# Side chains at the interface of a minibinder and a DUF982 protein

The target is a DUF982 domain-containing protein from Mesorhizobium.

Target sequence: MQNPKFTQPVSVRAGTQDLETVITDVYECSSFLLRKWPGKRGPSHRAALQACHDASANKKPISSVRRAFALAAREAGILVGQ

Starting binder sequence: PNFSELLQQLIMDFIHLILKYLKRLAAKSSKKPKKGKKSKKADDEIDAAFDKLIDKFDEILEKFEQELN

Folding the sequences together gives this model.
Amino acid sequence: MQNPKFTQPVSVRAGTQDLETVITDVYECSSFLLRKWPGKRGPSHRAALQACHDASANKKPISSVRRAFALAAREAGILVGQ
Amino acid sequence: PNFSELLQQLIMDFIHLILKYLKRLAAKSSKKPKKGKKSKKADDEIDAAFDKLIDKFDEILEKFEQELN
């Protein structure tokens, strides 16, 4: 069971308390996309889920997941920092 | 496997099932709608199914966490 960590985590802020959540791997991306995603789920959200699936199937590097997740988070207005 | 690993596997299985179902739904929409740029109906149907599946998975995960408590 491989669960490699991102070299640089992605931080997002969502919910009524504006709590920062730090996403460190593909599983945390998947969990956040499924359970905690605020508001609308657009094409970037679906692309991030696809990236998570592809990485878990060893079809894509985890850096592609981080990139897709960060893009979706930015479009949703929840991405923290750079 | 411990509880955390079981939960991780369950979430990844849900994503696999969601993508598989959405692929089937997109294939059905492609067969029903004619050629052209009439993908708006398919997108709306996929979005609605996606929202329903996510709500269902969240409910199942909460129940799963309760049962393993």

All structures and binding outcomes here are computed predictions, and none is a measurement.

## The first helix and the target's Tyr27 to His53

The first mutant changes the binder's glutamine 8 to glutamate and aspartate 55 to asparagine. Gln8 rests against the target's Tyr27, while Asp55, on the second helix, only grazes the target's Arg41. Predicted affinity stays about the same. Both replacements keep those contacts, although the binder's Ile11 slips off the target's Ser30 and Ser31. The starting design remains the template, the best design so far and the basis for each new mutant.

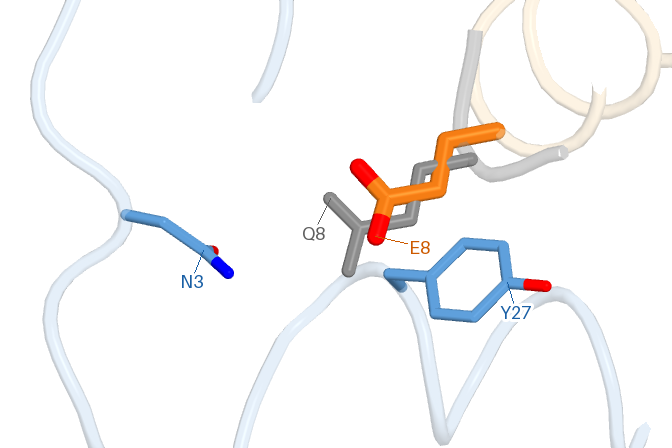
Glutamine 8 to glutamate near the target's Asn3 and Tyr27, with the old side chain in gray, the new one in orange and target residues in blue. Dashes in these pictures mark polar contacts in a single prediction; the text counts only contacts that most of the models share.

Next comes isoleucine 15 to leucine, where the binder touches the target's Ser30, Leu34 and Leu49. We would expect binding on par with the template's. Leucine keeps Leu49 but trades the other partners for the target's Cys52 and His53, apparently an even exchange of nonpolar contact.

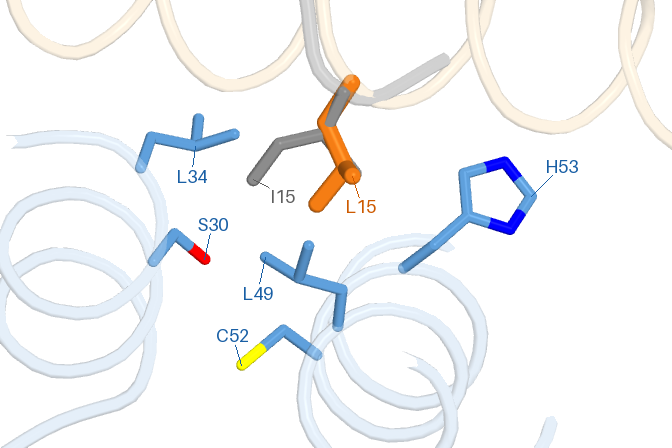
Isoleucine 15 to leucine, with the target's Ser30, Leu34, Leu49, Cys52 and His53.

Leucine 7 to phenylalanine is paired with isoleucine 11 to leucine. The binder's Leu7 has no lasting partner, and its Ile11 lies against the target's Ser30, Ser31 and Leu34. Predicted affinity is essentially unaltered. Phe7 reaches the target's Arg35 and Leu11 lets go of Ser30. The effects may be small, or they may cancel.

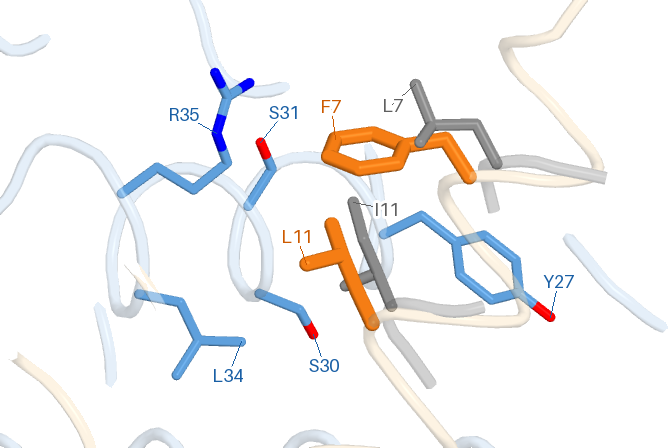
Leucine 7 to phenylalanine and isoleucine 11 to leucine, with the target's Tyr27, Ser30, Ser31, Leu34 and Arg35.

## The two helices along the target's arginines and Tyr27

On the binder's second helix, phenylalanine 50 changes to glutamine. The ring sits among the target's Arg41, His45, Arg46 and Leu49. The prediction marks this mutant as probably a much better binder, and it becomes the template. Glutamine stays against both arginines and forms hydrogen bonds to His45 and Arg46, which a phenyl ring cannot do. The first helix gains too: its Leu19 meets the target's Leu49, Leu22 meets Arg46, and Lys23 hydrogen-bonds to the target's own Gln50. A slimmer, polar side chain seems to suit this site and may let the helices settle closer to the target.

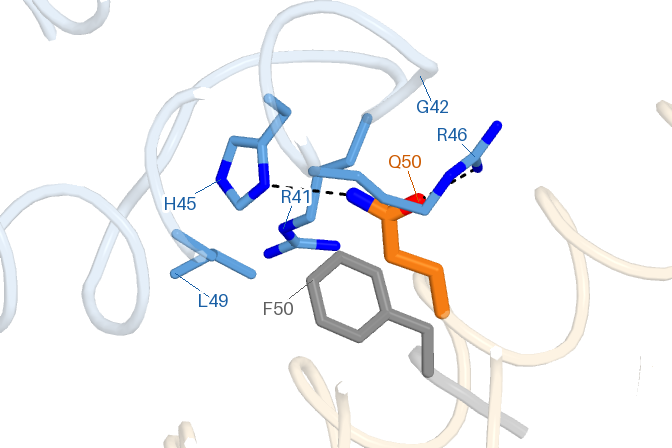
Phenylalanine 50 to glutamine, with the target's Arg41, Gly42, His45, Arg46 and Leu49.

Isoleucine 11 to methionine returns to the binder residue covering the target's Ser30, Ser31 and Leu34. With this change, the binder is predicted to track the template closely. Methionine holds Ser31 and Leu34, while the binder's Met12 loses the target's Cys52 and its Ile15 loses Ser30. As with leucine, the site seems to accept another nonpolar shape.

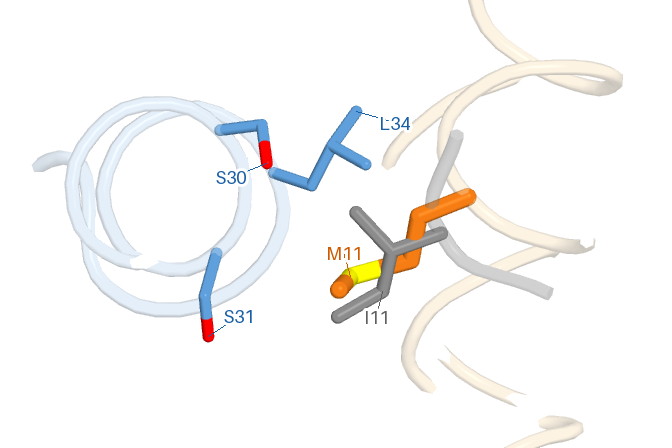
Isoleucine 11 to methionine, with the target's Ser30, Ser31 and Leu34.

Glutamine 8 to lysine comes with histidine 16 to phenylalanine, at binder positions touching the target's Tyr27 and His53, respectively. Predicted affinity holds steady. Each new side chain keeps the old partner, and the binder's Gln50 adds a hydrogen bond to the backbone of the target's Gly42. Position 8 has now carried either charge in neutral double mutants, suggesting that charge matters little there.

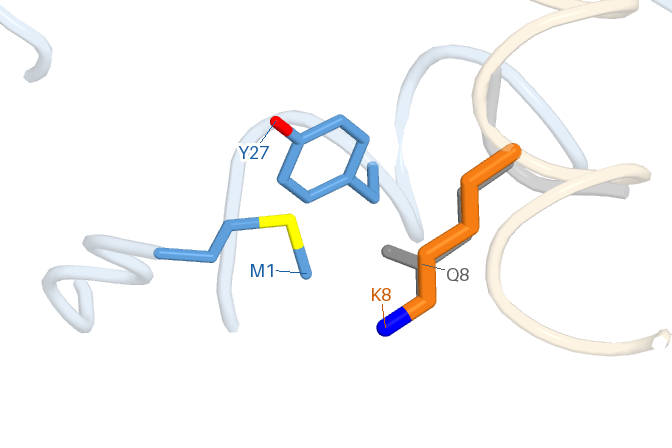
Glutamine 8 to lysine, with the target's Met1 and Tyr27.

Aspartate 51 to lysine alters a binder residue that forms a salt bridge with the target's Arg41 and a hydrogen bond to its backbone. We would expect weaker binding than the template's. Both interactions disappear, and lysine puts a positive charge beside the arginine. Replacing attraction with repulsion is the likely cost.

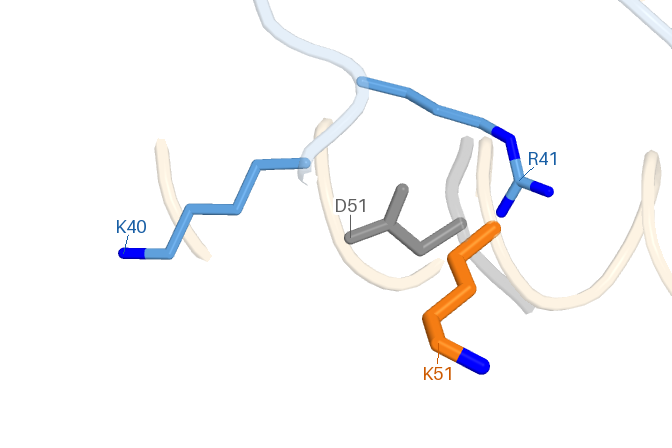
Aspartate 51 to lysine, with the target's Lys40 and Arg41.

The next mutant combines glutamine 8 to arginine with aspartate 58 to serine. The binder's Gln8 leans on the target's Tyr27, and its Asp58 makes a salt bridge with the target's Arg35. Predicted affinity is greatly improved, so both changes join Gln50 in the template. Arg8 stays on Tyr27, while Ser58 only brushes the target's Leu34 and Arg35. The binder's Leu61 now reaches Leu34 as its Phe14 and Phe57 withdraw, and its Gln50 bonds to the backbone of the target's Gly42. Repacking around Leu34 may help, but neither change is tested alone, so neither can take the credit.

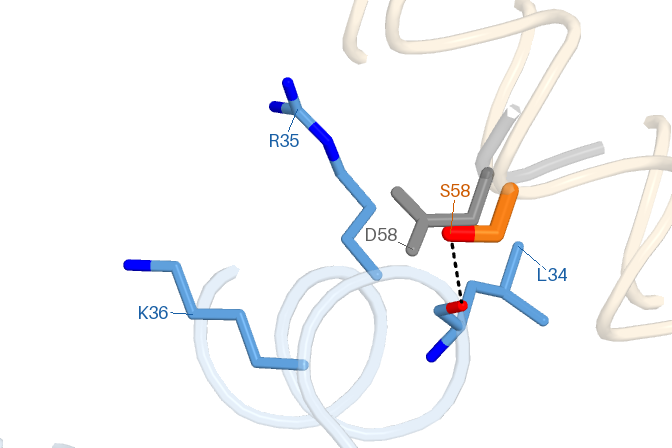
Aspartate 58 to serine, with the target's Leu34, Arg35 and Lys36.

## The second helix facing Leu34 to Arg46

Isoleucine 54 to threonine is made together with leucine 61 to methionine. The binder's Ile54 lies against the target's Leu34 and Arg41, and its Leu61 against Leu34 and Arg35. This mutant is predicted to be a much worse binder. Thr54 keeps its partners but offers less nonpolar surface, and Met61 retains only Arg35. The binder's Phe14 and Phe57 return to Leu34, and its Ser58 bonds to the Arg35 backbone. A poorer fit around Leu34 is plausible, with either change possibly responsible.

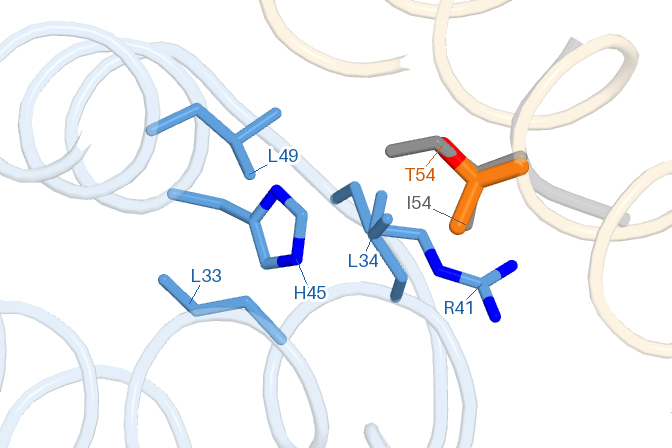
Isoleucine 54 to threonine, with the target's Leu33, Leu34, Arg41, His45 and Leu49.

Aspartate 51 to serine and glutamate 65 to aspartate involve the binder's salt bridges to the target's Arg41 and Arg35, respectively. With these changes, the binder is expected to underperform the template. Asp65 preserves its bridge, whereas Ser51 hydrogen-bonds to Arg41 without a charge. The binder's His16 also loses its hydrogen bond to the target's His53. The missing charge at 51 is a reasonable suspect, though it is not isolated.

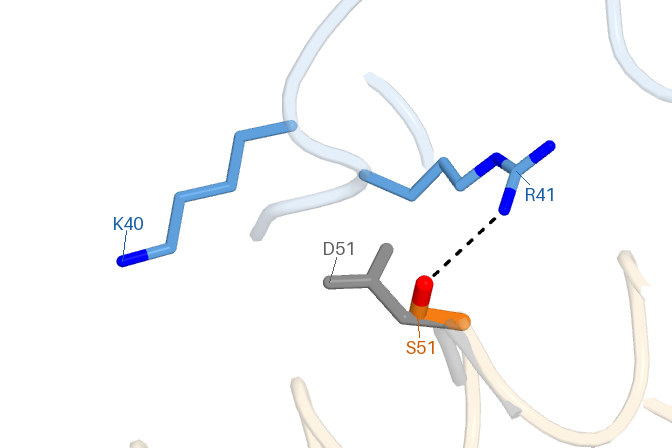
Aspartate 51 to serine, with the target's Lys40 and Arg41.

Now the binder's glutamine 50 changes to tyrosine. Glutamine nestles against the target's Arg41, Gly42 and Arg46, with hydrogen bonds to His45, Arg46 and the Gly42 backbone. Predicted affinity goes down sharply. Tyrosine bonds to His45 and touches the target's Leu49, but gives up the bonds to Gly42 and Arg46. Nearby, the binder's Ile46 and Asp47 lose Arg46, and its Asp51 loses the Arg41 backbone. The ring probably disturbs the surrounding polar network.

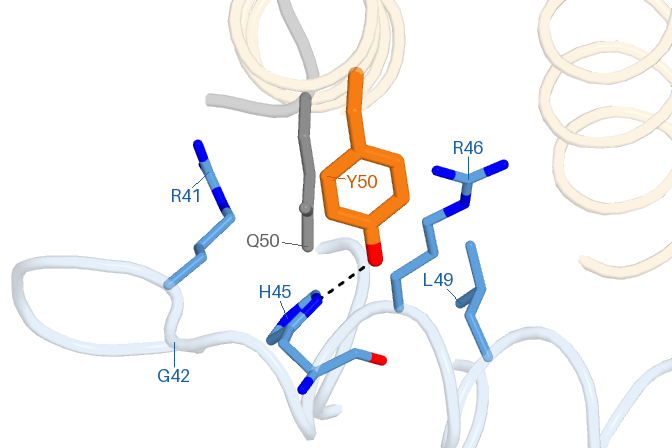
Glutamine 50 to tyrosine, with the target's Arg41, Gly42, His45, Arg46 and Leu49.

Glutamine 50 to tyrosine, at that same hydrogen-bonding site, is then combined with lysine 56 to glycine, where the binder has no stable target contact. We would expect far weaker binding than the template's. Tyrosine again bonds only to the target's His45, and the binder's Leu19 leaves the target's Leu49. Gly56 makes no steady contact either. Glycine can destabilize a helix, but tyrosine alone already gives a large predicted loss.

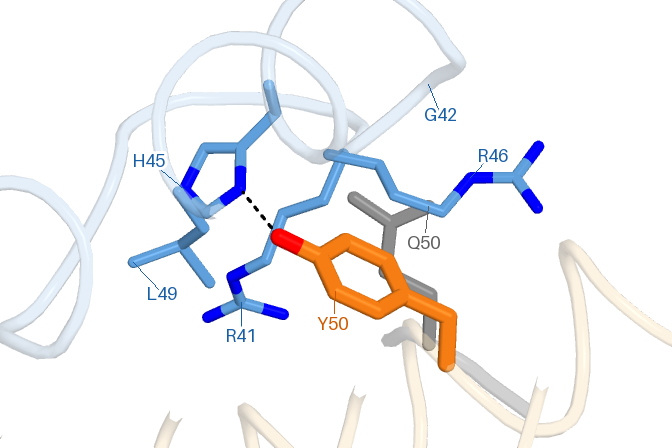
Glutamine 50 to tyrosine in the double mutant, with the target's Arg41, Gly42, His45, Arg46 and Leu49.

## Contacts at His53, Leu34 and the Arg41 loop

Isoleucine 11 to threonine accompanies histidine 16 to alanine. The binder's Ile11 spans the target's Tyr27, Ser30, Ser31 and Leu34, and its His16 touches and hydrogen-bonds to the target's His53. Predicted affinity is about the same. Thr11 keeps only Tyr27 and Ser30, and Ala16 hardly reaches His53. New contacts may compensate, as the binder's Met12 meets Ser30 and its Glu62 forms a salt bridge with the target's Arg35.

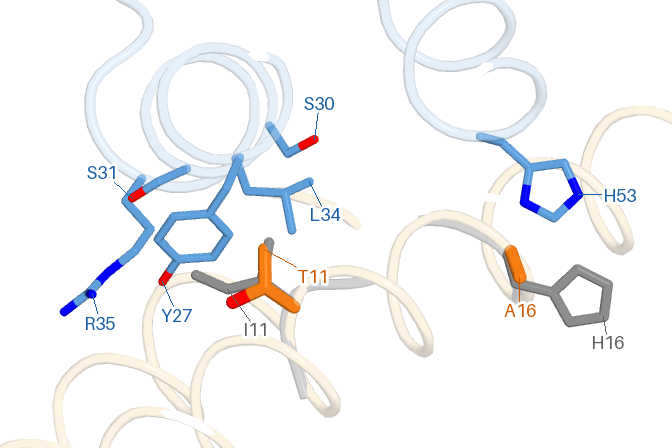
Isoleucine 11 to threonine and histidine 16 to alanine, with the target's Tyr27, Ser30, Ser31, Leu34, Arg35 and His53.

Isoleucine 54 to leucine moves a branch point in the binder side chain that meets the target's Leu34 and Arg41. The computed verdict is probably a much worse binder. Leucine keeps both partners and adds the target's His45, so the contacts alone do not explain the loss. Taken with the threonine mutant, this suggests that the site needs both the shape and the nonpolar bulk of isoleucine.

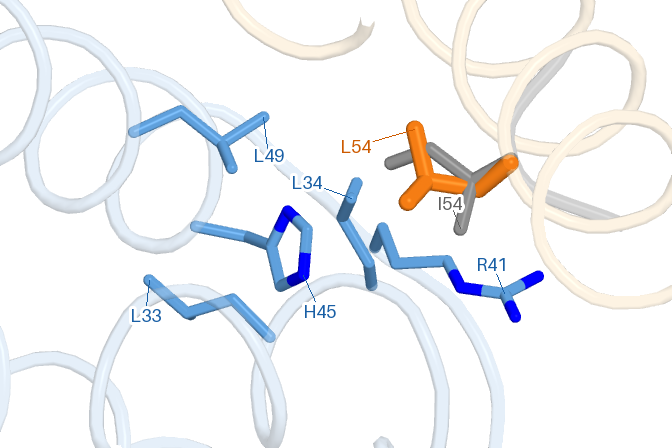
Isoleucine 54 to leucine, with the target's Leu33, Leu34, Arg41, His45 and Leu49.

Leucine 7 to methionine is paired with histidine 16 to alanine. The binder's Leu7 skims the target's Tyr27 and Arg35, while its His16 bonds to the target's His53. Carrying both changes, the binder is predicted to fall short of the template. Met7 sits as loosely as leucine, and Ala16 gives up the hydrogen bond. That bond was also lost in the neutral Thr11 mutant, so the contacts offer no clear explanation.

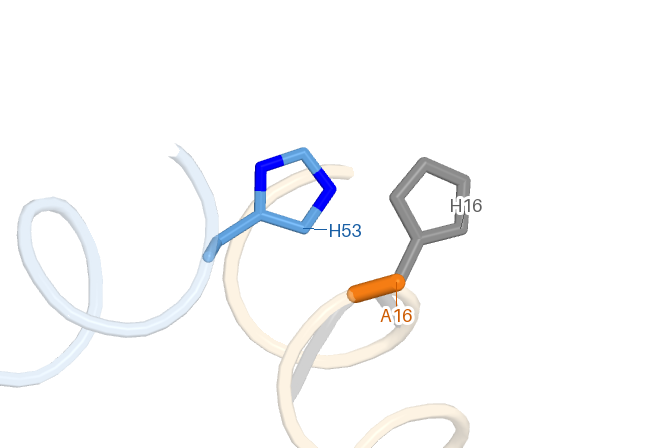
Histidine 16 to alanine from the double mutant, with the target's His53.

Methionine 12 to glycine comes with aspartate 51 to methionine. The binder's Met12 lightly touches the target's Ser30, Cys52 and Ser56, and its Asp51 holds the target's Arg41 by charge and through the backbone. Predicted affinity drops steeply. Gly12 has no steady partner, Met51 merely grazes Arg41, and the binder's Leu61 leaves the target's Leu34. Every mutant replacing Asp51 loses the salt bridge and fares worse, although here glycine may also loosen the first helix.

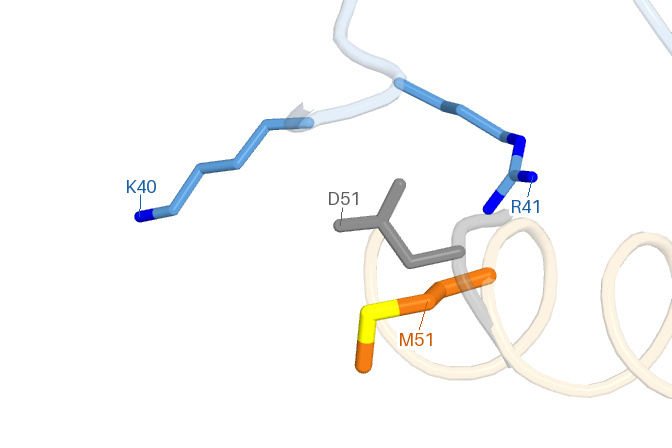
Aspartate 51 to methionine, with the target's Lys40 and Arg41.

Phenylalanine 14 to arginine is combined with isoleucine 46 to glutamate. The binder's Phe14 just reaches the target's Leu34, and its Ile46 rests on the target's Arg46. We would expect much weaker binding than the template's. Glu46 gains a salt bridge to Arg46, but Arg14 finds no lasting partner. The binder's Ile11 also loses the target's Ser31 and Leu34, and its Gln50 loses side-chain packing with Arg41. Both changes replace a nonpolar residue with a charged one, and either could upset how the helices sit.

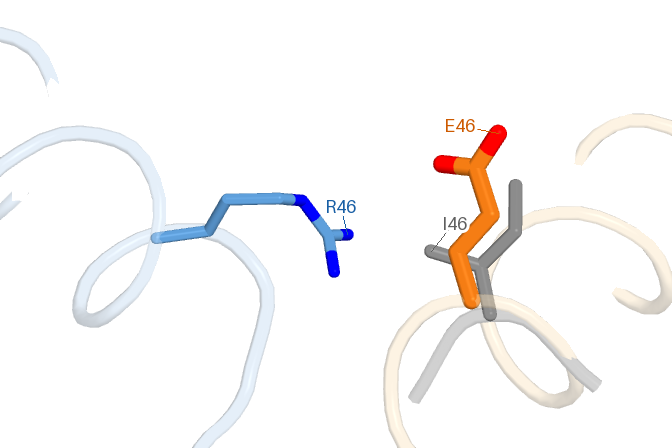
Isoleucine 46 to glutamate, with the target's Arg46.

Histidine 16 to alanine is now made alone, at the binder's hydrogen bond to the target's His53. Predicted affinity is essentially unchanged. Alanine keeps only a faint contact, so the bond appears dispensable. This points to Met7, alone or in combination, as the source of the earlier double mutant's loss.

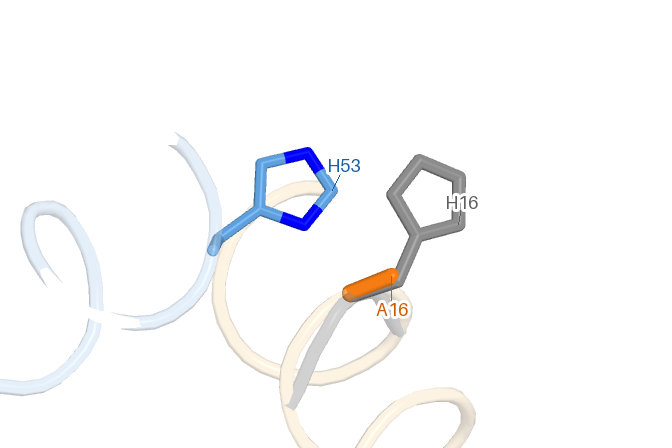
Histidine 16 to alanine alone, with the target's His53.

Histidine 16 to alanine is also paired with glutamine 50 to tryptophan. The binder's His16 bonds to the target's His53, and its Gln50 to the target's Gly42, His45 and Arg46. The prediction labels this mutant as probably a far worse binder. Ala16 again scarcely meets His53. Tryptophan touches the target's Leu49 and bonds to His45, but not to Gly42 or Arg46. The binder's Leu19 loses Leu49, and its Asp51 loses the target's Arg41 backbone. Since alanine alone is neutral, the bulky ring is the likely cause.

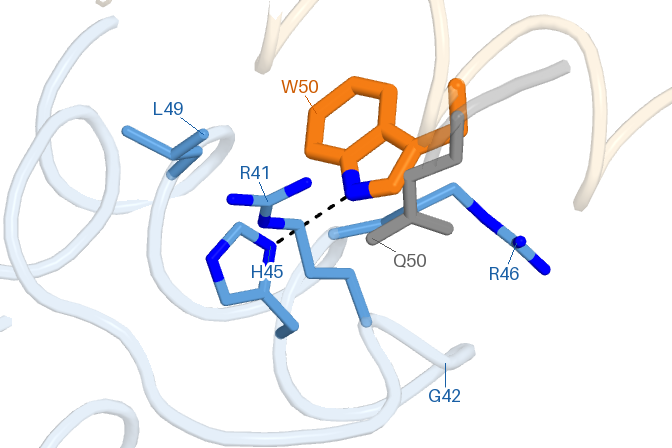
Glutamine 50 to tryptophan, with the target's Arg41, Gly42, His45, Arg46 and Leu49.

## The whole interface

The best design carries glutamine 8 to arginine, phenylalanine 50 to glutamine and aspartate 58 to serine. Its modelled interface is confident, and it is predicted to bind far better than the starting design.

Final binder sequence: PNFSELLRQLIMDFIHLILKYLKRLAAKSSKKPKKGKKSKKADDEIDAAQDKLIDKFSEILEKFEQELN

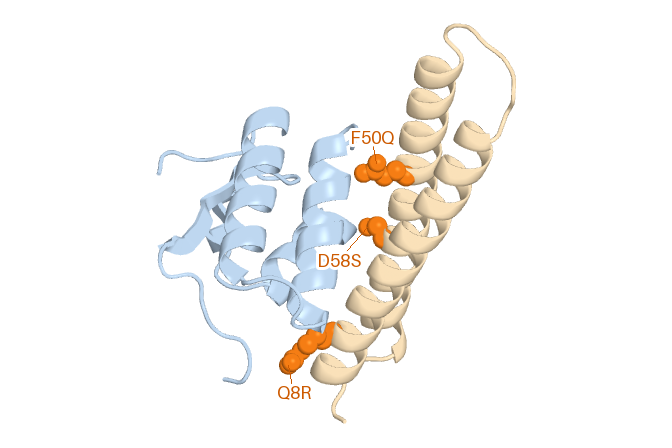
The final complex, with the target in pale blue, the binder in pale orange and the side chains that differ from the start as orange spheres.

The predictions favor a binder whose second helix closely matches the target's Arg41 to Arg46. Binder position 50 does best with glutamine, slim and able to hydrogen-bond to Gly42, His45 and Arg46. Position 51 favors aspartate opposite Arg41, and position 54 favors isoleucine against Leu34 and Arg41. Arg8 and Ser58 are favored as a pair. The evidence for keeping the binder's Phe14, Ile46, Leu61 and Glu65 is less direct, since it comes from double mutants.

The first helix covers the target from Tyr27 to His53, mainly through binder positions 8, 11, 15, 16 and 19. Position 19 is untested, but the others appear tolerant: 11 and 15 accept other nonpolar side chains, and 16 can shrink to alanine.

The predictions disfavor aromatic rings at binder position 50, a positive or missing charge at 51, and even as mild a change as leucine at 54. They also caution against judging by salt bridges alone, since a large predicted gain comes with losing one and a large predicted loss with adding one.